The starting design was an antibody Fv that lay across the strands and neighbouring loops of a bacterial DUF2442 domain-containing protein.

Target sequence: MRIAELHPQPDWVLSIVSEDGRVGRFDVTPYLEYEAFEELRDHGEFIKVINGGYFVEWECGADLSADTIEAQWKVVGKAEQQNTV

Starting design: VH: DVQLQESGPSLVKPSQTLSLTCSVTGDSVSSNAWSWIRKFPGNRLEYMGYVDKRGTAYYNPSLKSRISITRDTSKNQYYLDLNSVTTEDTATYYCANDDLEYWGQGTLVTVSA VL: DIVLTQSPATLSVTPGNSVSLSCRASQSVGLLLHWYQQKSHESPRLLIKYAQIRESGIPSRFRGRGRGTRFRLSINSVETEDFGMYFCQQSLTLPYTFGGGTKLEIK

Here is the predicted structure of the unmutated complex.
Amino acid sequence: MRIAELHPQPDWVLSIVSEDGRVGRFDVTPYLEYEAFEELRDHGEFIKVINGGYFVEWECGADLSADTIEAQWKVVGKAEQQNTV
Amino acid sequence: DVQLQESGPSLVKPSQTLSLTCSVTGDSVSSNAWSWIRKFPGNRLEYMGYVDKRGTAYYNPSLKSRISITRDTSKNQYYLDLNSVTTEDTATYYCANDDLEYWGQGTLVTVSA
Amino acid sequence: DIVLTQSPATLSVTPGNSVSLSCRASQSVGLLLHWYQQKSHESPRLLIKYAQIRESGIPSRFRGRGRGTRFRLSINSVETEDFGMYFCQQSLTLPYTFGGGTKLEIK
Repeated sequence: MRIAELHPQPDWVLSIVSEDGRVGRFDVTPYLEYEAFEELRDHGEFIKVINGGYFVEWECGADLSADTIEAQWKVVGKAEQQNTV
Repeated sequence: DVQLQESGPSLVKPSQTLSLTCSVTGDSVSSNAWSWIRKFPGNRLEYMGYVDKRGTAYYNPSLKSRISITRDTSKNQYYLDLNSVTTEDTATYYCANDDLEYWGQGTLVTVSA
Repeated sequence: DIVLTQSPATLSVTPGNSVSLSCRASQSVGLLLHWYQQKSHESPRLLIKYAQIRESGIPSRFRGRGRGTRFRLSINSVETEDFGMYFCQQSLTLPYTFGGGTKLEIK
């Protein structure tokens, strides 16, 4: 999966749009137990996520692959792929 | 399915604290974030804030230090306290989940002397 | 705060005709724009999430379009149960904000 849009949301959720138009929500909460993700318990750090296309990463060094996200995200539907209205 | 229900007084005097309870069934309060929203006369909706699954609250800056959102996980409830109310706080108050998919039925709170 | 501007403020329609409601954002919100219906004495009902995705149980006559700053809600062949208020809401940045609403009323 290649990530087209990445939006951090309240409650450690990532709203994600894939390049094929799928829209979903990924809950980062289970990862906050791991040392690499501890700094993300501060929501101000969580919102500093960067879209790497095939991964997401945070300034603190935490990252998640798009494949990991795709395996666990909750798909809500499919949007038109770009440039409508 | 998740259900939310607001409860509390329908009439509050100016300068007092407006206190509301949201009772949640079909989900655990500790497993999600939960929001408060209000609708003024004239159909203007305002997002007030939320409490997250760790118990930390986020508030609309327009409400500043007047607002408190808390929870009691043993009762599966969360709460709104709005201090120093005026007649401009008269509104229908809603509780909702974090992505605003599930809403309570709303409770009208009138602030009047 | 992100300002959402809805137009028109009021839309009068004869049942069976189709309508289109507009929402404009003061800055791009991507797909993080949602549509609600609110009838008198009811709570808001989510119709369209992420600009274009119908919520479960919403009739196919409701269609959302748009991305970025310009969004539309279309209702094909309006039914009498569709009259009421319609609000857009953005979830890109806190605080979440709502548009001022469009009142859909019988002509």

Binder residues carry the prefix H: (heavy chain) or L: (light chain), target residues have none, and numbering is sequential along each chain. The heavy chain gathered around the loop holding Pro10, Asp11 and Trp12. The light chain covered the strands from Glu5 to Gln9 and a hydrophobic patch around Val23 and Val76.

All structures and binding outcomes here were computed, and no affinity was measured. Each mutant was built on and compared with the template, the best design up to that point.

The first mutant, L:I53M, changed a CDR-L2 isoleucine that rested against Val23, Val76 and Gly77. Predicted binding was weaker. Methionine kept those neighbours and reached Lys78 and Ala79, but the salt bridge from L:Arg67 to Glu5 disappeared. A compact, branched side chain may suit this patch better than a long, flexible one.

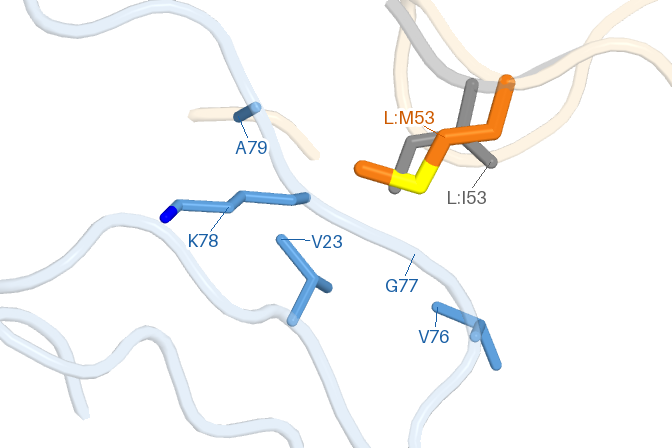
L:I53M beside Val23, Val76 and Gly77, with the old side chain gray, the new one orange and target residues blue. In every panel, a dashed line is a polar contact in that particular model; the discussion ignores those that don't recur across predictions.

H:Y58N + L:Q52V replaced a CDR-H2 tyrosine with no stable target contact and a CDR-L2 glutamine that touched Ala79 and hydrogen-bonded to the Glu80 backbone. Predicted affinity was essentially unchanged, and the template stayed. The asparagine also made no lasting contact, while valine retained Ala79. Both the glutamine's and L:Arg67's bonds to the Glu80 backbone were lost, perhaps offset by a new one from the L:Gly66 backbone to Asn83.

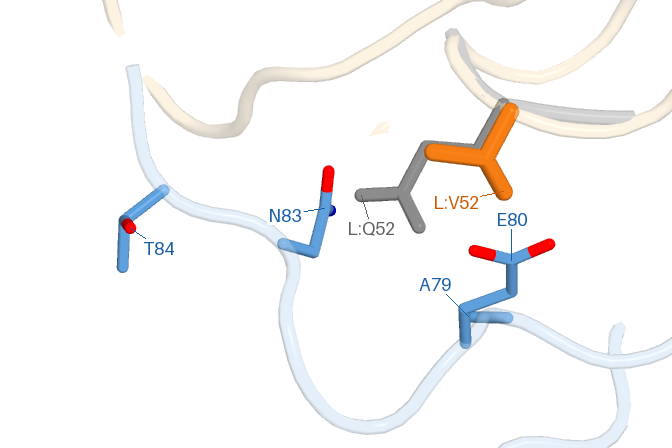
L:Q52V with Ala79, Glu80 and Asn83.

In H:K53Y + L:Y96V, the original CDR-H2 lysine had formed salt bridges with Asp11 and Asp27 and hydrogen bonds with Asp11 and Thr29; the CDR-L3 tyrosine had leaned on Pro10. The pair gave much lower predicted affinity. H:Tyr53 touched only Thr29, and L:Val96 held no steady contact. H:Ala33 also lost Asp11, and H:Asp98 lost its salt bridge to Arg25. Removing a positive charge from between two aspartates was the likeliest cause, though it was not isolated.

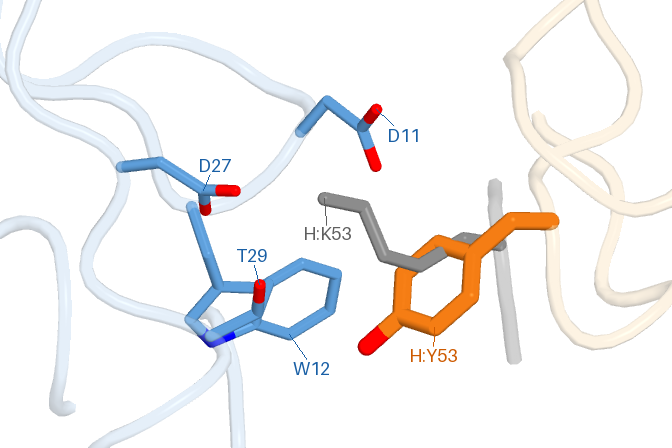
H:K53Y among Asp11, Trp12, Asp27 and Thr29.

H:Y50L + L:Y96N altered two tyrosines flanking Pro10, from CDR-H2 and CDR-L3. Predicted binding stayed about level, and the mutations were not kept. Leucine maintained the proline contact and asparagine did not. Neither aromatic ring seemed essential, which pointed further toward H:53 as the source of the previous loss.

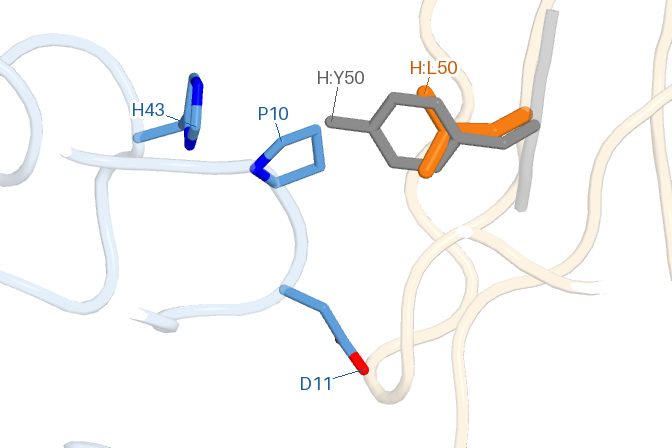
H:Y50L near Pro10, Asp11 and His43.

L:L31T + L:K49L changed a CDR-L1 leucine lying against Val17 and Ala79 and a framework lysine that grazed Val76. This mutant was predicted to bind more weakly. Threonine hydrogen-bonded to Glu5 and the new leucine met Val76, but the contacts of L:31 with Val17 and Ala79 were gone, as was L:Arg67's bond to the Glu80 backbone. The gains apparently could not replace that hydrophobic cover.

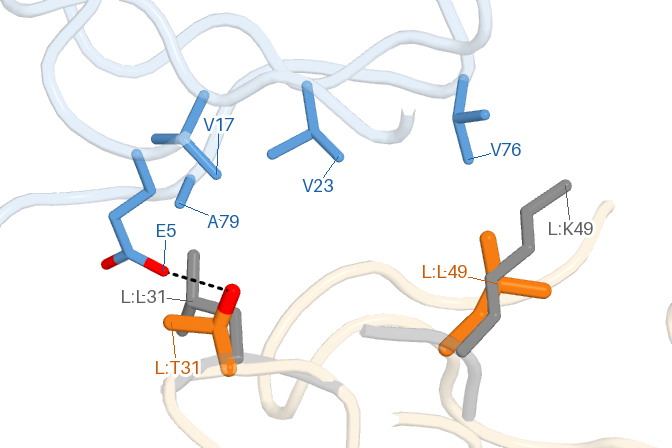
L:L31T + L:K49L with Glu5, Val17, Val76 and Ala79.

L:S91L acted on a CDR-L3 serine that made a backbone hydrogen bond with Gln9. Predicted affinity was far lower. Leucine only brushed Gln9, and the heavy chain's contacts shifted: H:Ala33 left Asp11, H:Tyr50 moved from Pro10 to Asp11, and H:Arg54 met Thr29. A side chain can disrupt even a backbone bond, here probably by being too bulky to let the loop approach.

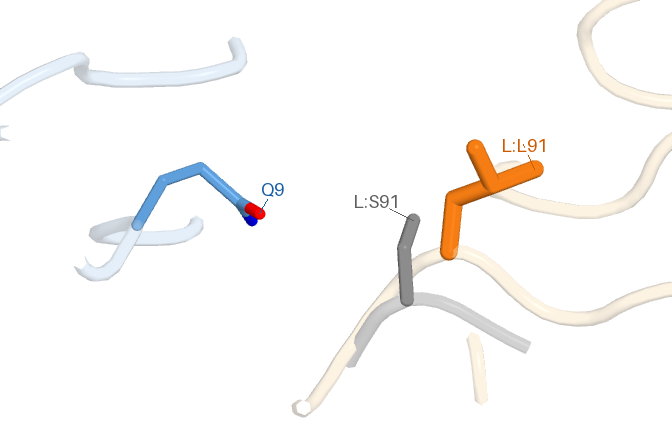
L:S91L next to Gln9.

H:N32Y + L:S91L combined that mutation with a change to a CDR-H1 asparagine at the fringe of Asp11. Again, predicted binding was much weaker. The tyrosine found no stable partner, and the same contacts with Gln9, Pro10 and Asp11 were lost. New ones from H:Tyr58 to Pro10 and Asp11 evidently did not compensate.

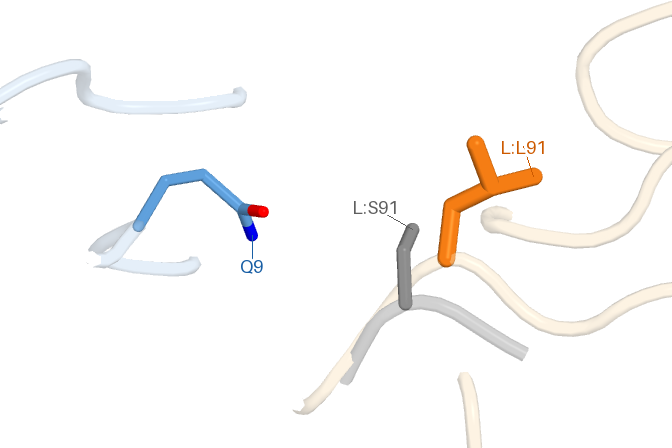
L:S91L and Gln9 in the double mutant.

H:K53R + L:L92I exchanged the lysine bridging Asp11 and Asp27 and a CDR-L3 leucine touching His7. Predicted affinity was higher, and this mutant became the template. Arginine preserved both salt bridges, added a hydrogen bond to the Asp11 backbone and reached Trp12, although the Thr29 hydrogen bond lapsed. Isoleucine stayed on His7, while L:Leu94 loosened from Pro10. The guanidinium group, with its several hydrogen-bond donors, plausibly suited the acidic site, but the two mutations were not separated.

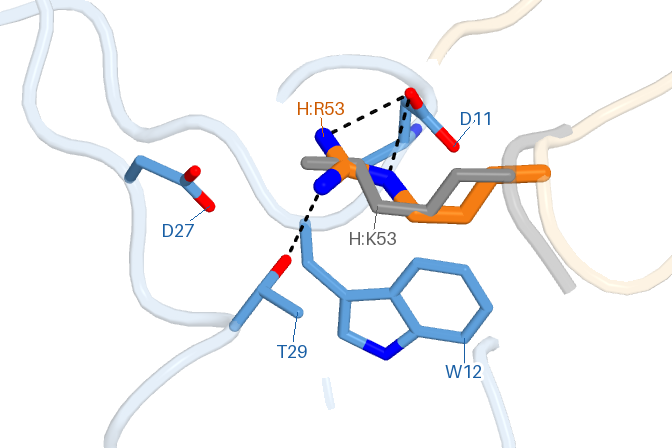
H:K53R with Asp11, Trp12, Asp27 and Thr29.

H:R53V then replaced the arginine, which engaged Asp11, Trp12, Asp27 and Thr29. The result was far weaker predicted binding. Valine made no persistent contact, H:Ala33 lost Asp11, and H:Asp52 lost Trp12. As a single mutation, it showed the importance of this position, whose length and charge probably anchored the neighbouring residues too.

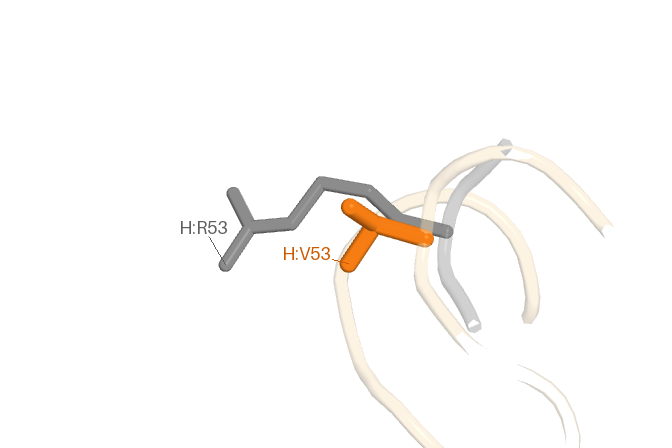
H:R53V with the old binder laid onto the new pose and no target residue near enough to draw.

H:R53T + L:Y50W changed the same arginine and a CDR-L2 tyrosine that covered Val23 and Val76 and hydrogen-bonded to Arg25. Predicted affinity fell steeply. Threonine, like valine, held nothing, and the same neighbouring contacts vanished. Tryptophan kept both target valines and added Ser15, but lacked the Arg25 bond. Losing the arginine could have been enough, so the tryptophan's own effect remained uncertain.

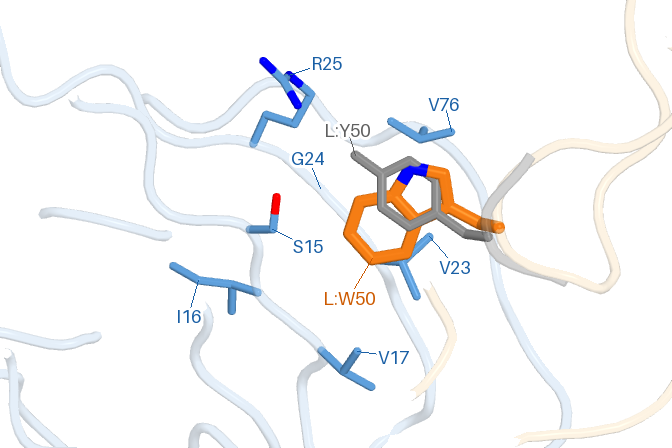
L:Y50W among Ser15, Val23, Arg25 and Val76.

L:I53R returned to the isoleucine on Val23, Val76 and Gly77. Binding was predicted to be much weaker. No reliable pose emerged, so the new contacts could not be read. A long, charged side chain was presumably a poor match for this nonpolar patch.

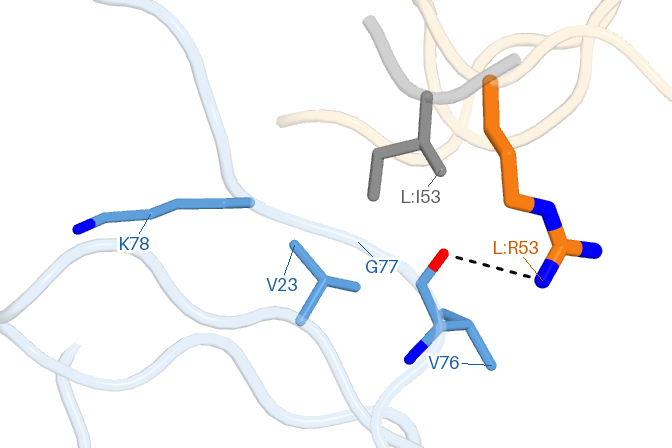
L:I53R with Val23, Val76, Gly77 and Lys78.

H:D99T + L:L32A involved a CDR-H3 aspartate in marginal contact with Arg25 and a CDR-L1 leucine against His7. Predicted affinity was sharply lower. Both replacements kept roughly the old contacts, but L:Tyr50 lost its Arg25 bond, L:Ile53 lost Val76, and L:Arg67 lost its bond to the Glu80 backbone. New bonds to Glu5 and Gln9 suggested that the light chain had shifted. Either the missing charge or the smaller side chain could have been responsible.

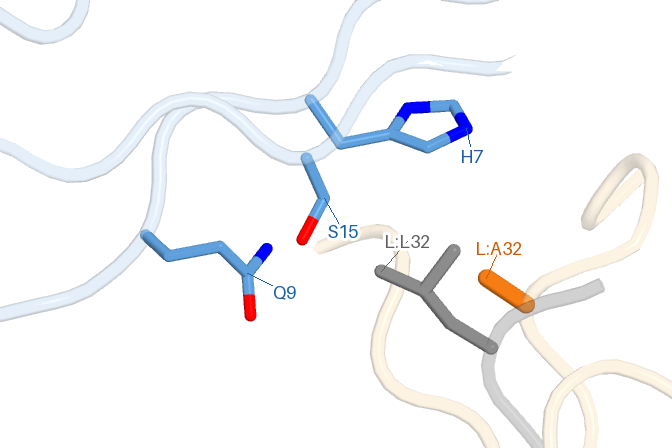
L:L32A near His7, Gln9 and Ser15.

H:R53K + L:Y50L restored lysine in place of the arginine at the acidic site and replaced the tyrosine contacting Val23, Val76 and Arg25. A large drop in predicted affinity followed. Lysine formed a salt bridge only with Asp27, leucine retained only Val23, and L:Ile53 slipped off Val23. The lysine reversion may have contributed, but the light chain's losses suggested that the tyrosine's ring and hydroxyl also mattered.

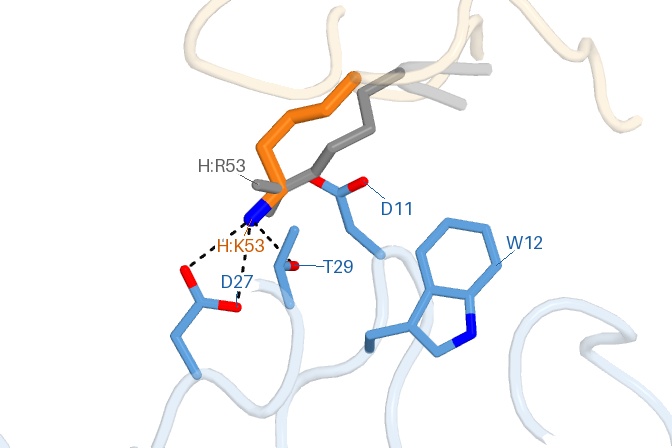
H:R53K beside Asp11, Trp12, Asp27 and Thr29.

H:N32E + L:L94G changed two peripheral residues, the asparagine skimming Asp11 and a CDR-L3 leucine skimming Pro10. The prediction was for weaker binding. Glutamate remained at the edge of Asp11, and glycine had no steady contact. These small differences did not explain the result, though charge repulsion or a more flexible loop might have contributed.

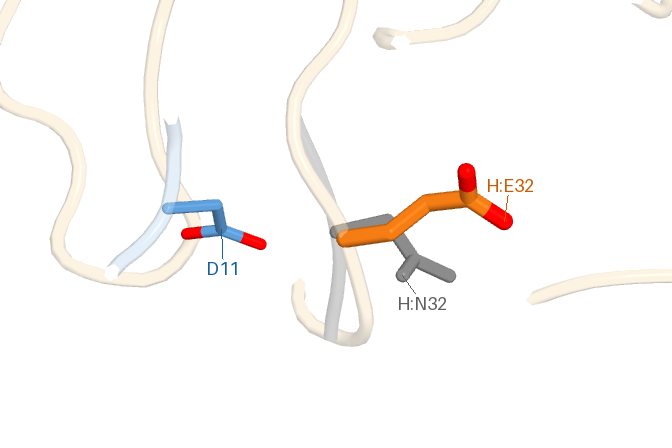
H:N32E near Asp11.

H:R54L replaced a CDR-H2 arginine that lay against Trp12 and close to the similarly charged Arg41. Predicted binding was stronger, and the mutation entered the template. Leucine kept the Trp12 contact, while L:Arg67 lost one with Gln81. The gain probably came from removing repulsion while preserving a nonpolar surface against the indole ring.

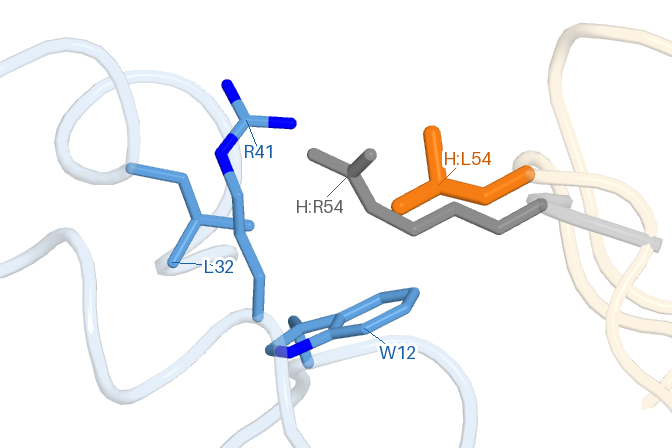
H:R54L with the target's Trp12, Leu32 and Arg41.

In H:D98L + L:G30S, the original CDR-H3 aspartate had formed a salt bridge with Arg25 but sat near the negative Asp11, and the CDR-L1 glycine had scarcely reached Glu5. This pair had higher predicted affinity and was carried forward. Leucine settled against Pro10, serine hydrogen-bonded to Glu5 and His7, and H:Asp99 took over the Arg25 salt bridge. H:Arg53 gained a bond to Thr29, while H:Ala33's bond to Asp11 and L:Ile92's contact with His7 were lost. Relieved repulsion and the new contacts may both have helped, so neither mutation could be credited alone.

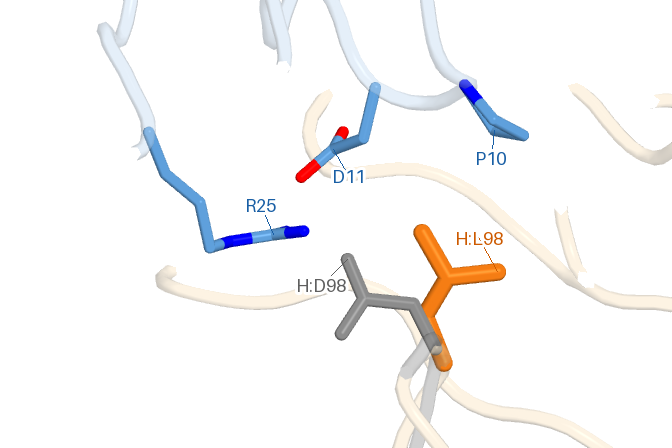
H:D98L with Pro10, Asp11 and Arg25.

The best design overall carried H:K53R + H:R54L + H:D98L + L:G30S + L:L92I. Its predicted binding was far stronger than that of the starting design, and its interface was modelled with confidence.

Final design: VH: DVQLQESGPSLVKPSQTLSLTCSVTGDSVSSNAWSWIRKFPGNRLEYMGYVDRLGTAYYNPSLKSRISITRDTSKNQYYLDLNSVTTEDTATYYCANLDLEYWGQGTLVTVSA VL: DIVLTQSPATLSVTPGNSVSLSCRASQSVSLLLHWYQQKSHESPRLLIKYAQIRESGIPSRFRGRGRGTRFRLSINSVETEDFGMYFCQQSITLPYTFGGGTKLEIK

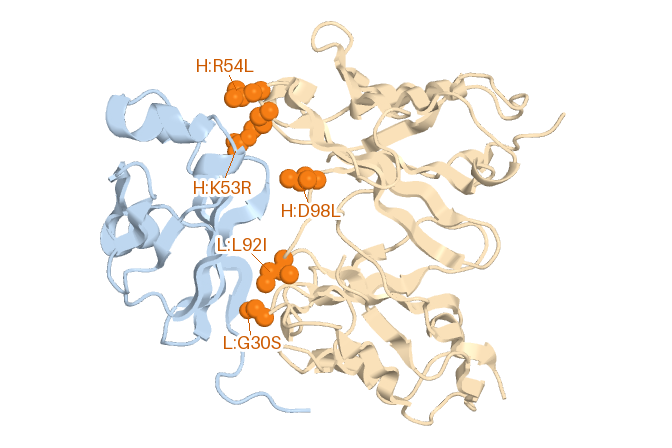
The final complex, with the target pale blue, the binder pale orange and side chains that differ from the start as orange spheres.

The predictions favored a long, positive side chain at H:53 to bridge Asp11 and Asp27, with arginine in the best design. Around it they favored nonpolar contacts: leucine at H:54 against Trp12, and leucine at H:98 against Pro10, with H:Asp99 available to pair with Arg25. On the light chain they favored a small residue at L:91 beside Gln9, compact isoleucine at L:53 on the valine patch, and tyrosine at L:50 to cover that patch while bonding to Arg25. Leucines at L:31 and L:32 and a hydrogen-bonding serine at L:30 also belonged to the preferred interface, though these positions, like L:50 and H:98, were tested only in pairs.

The predictions argued against uncharged residues at H:53, bulk at L:91, and long or charged side chains at L:53. They also suggested keeping positive charge away from Arg41 and, less certainly, extra negative charge away from Asp11.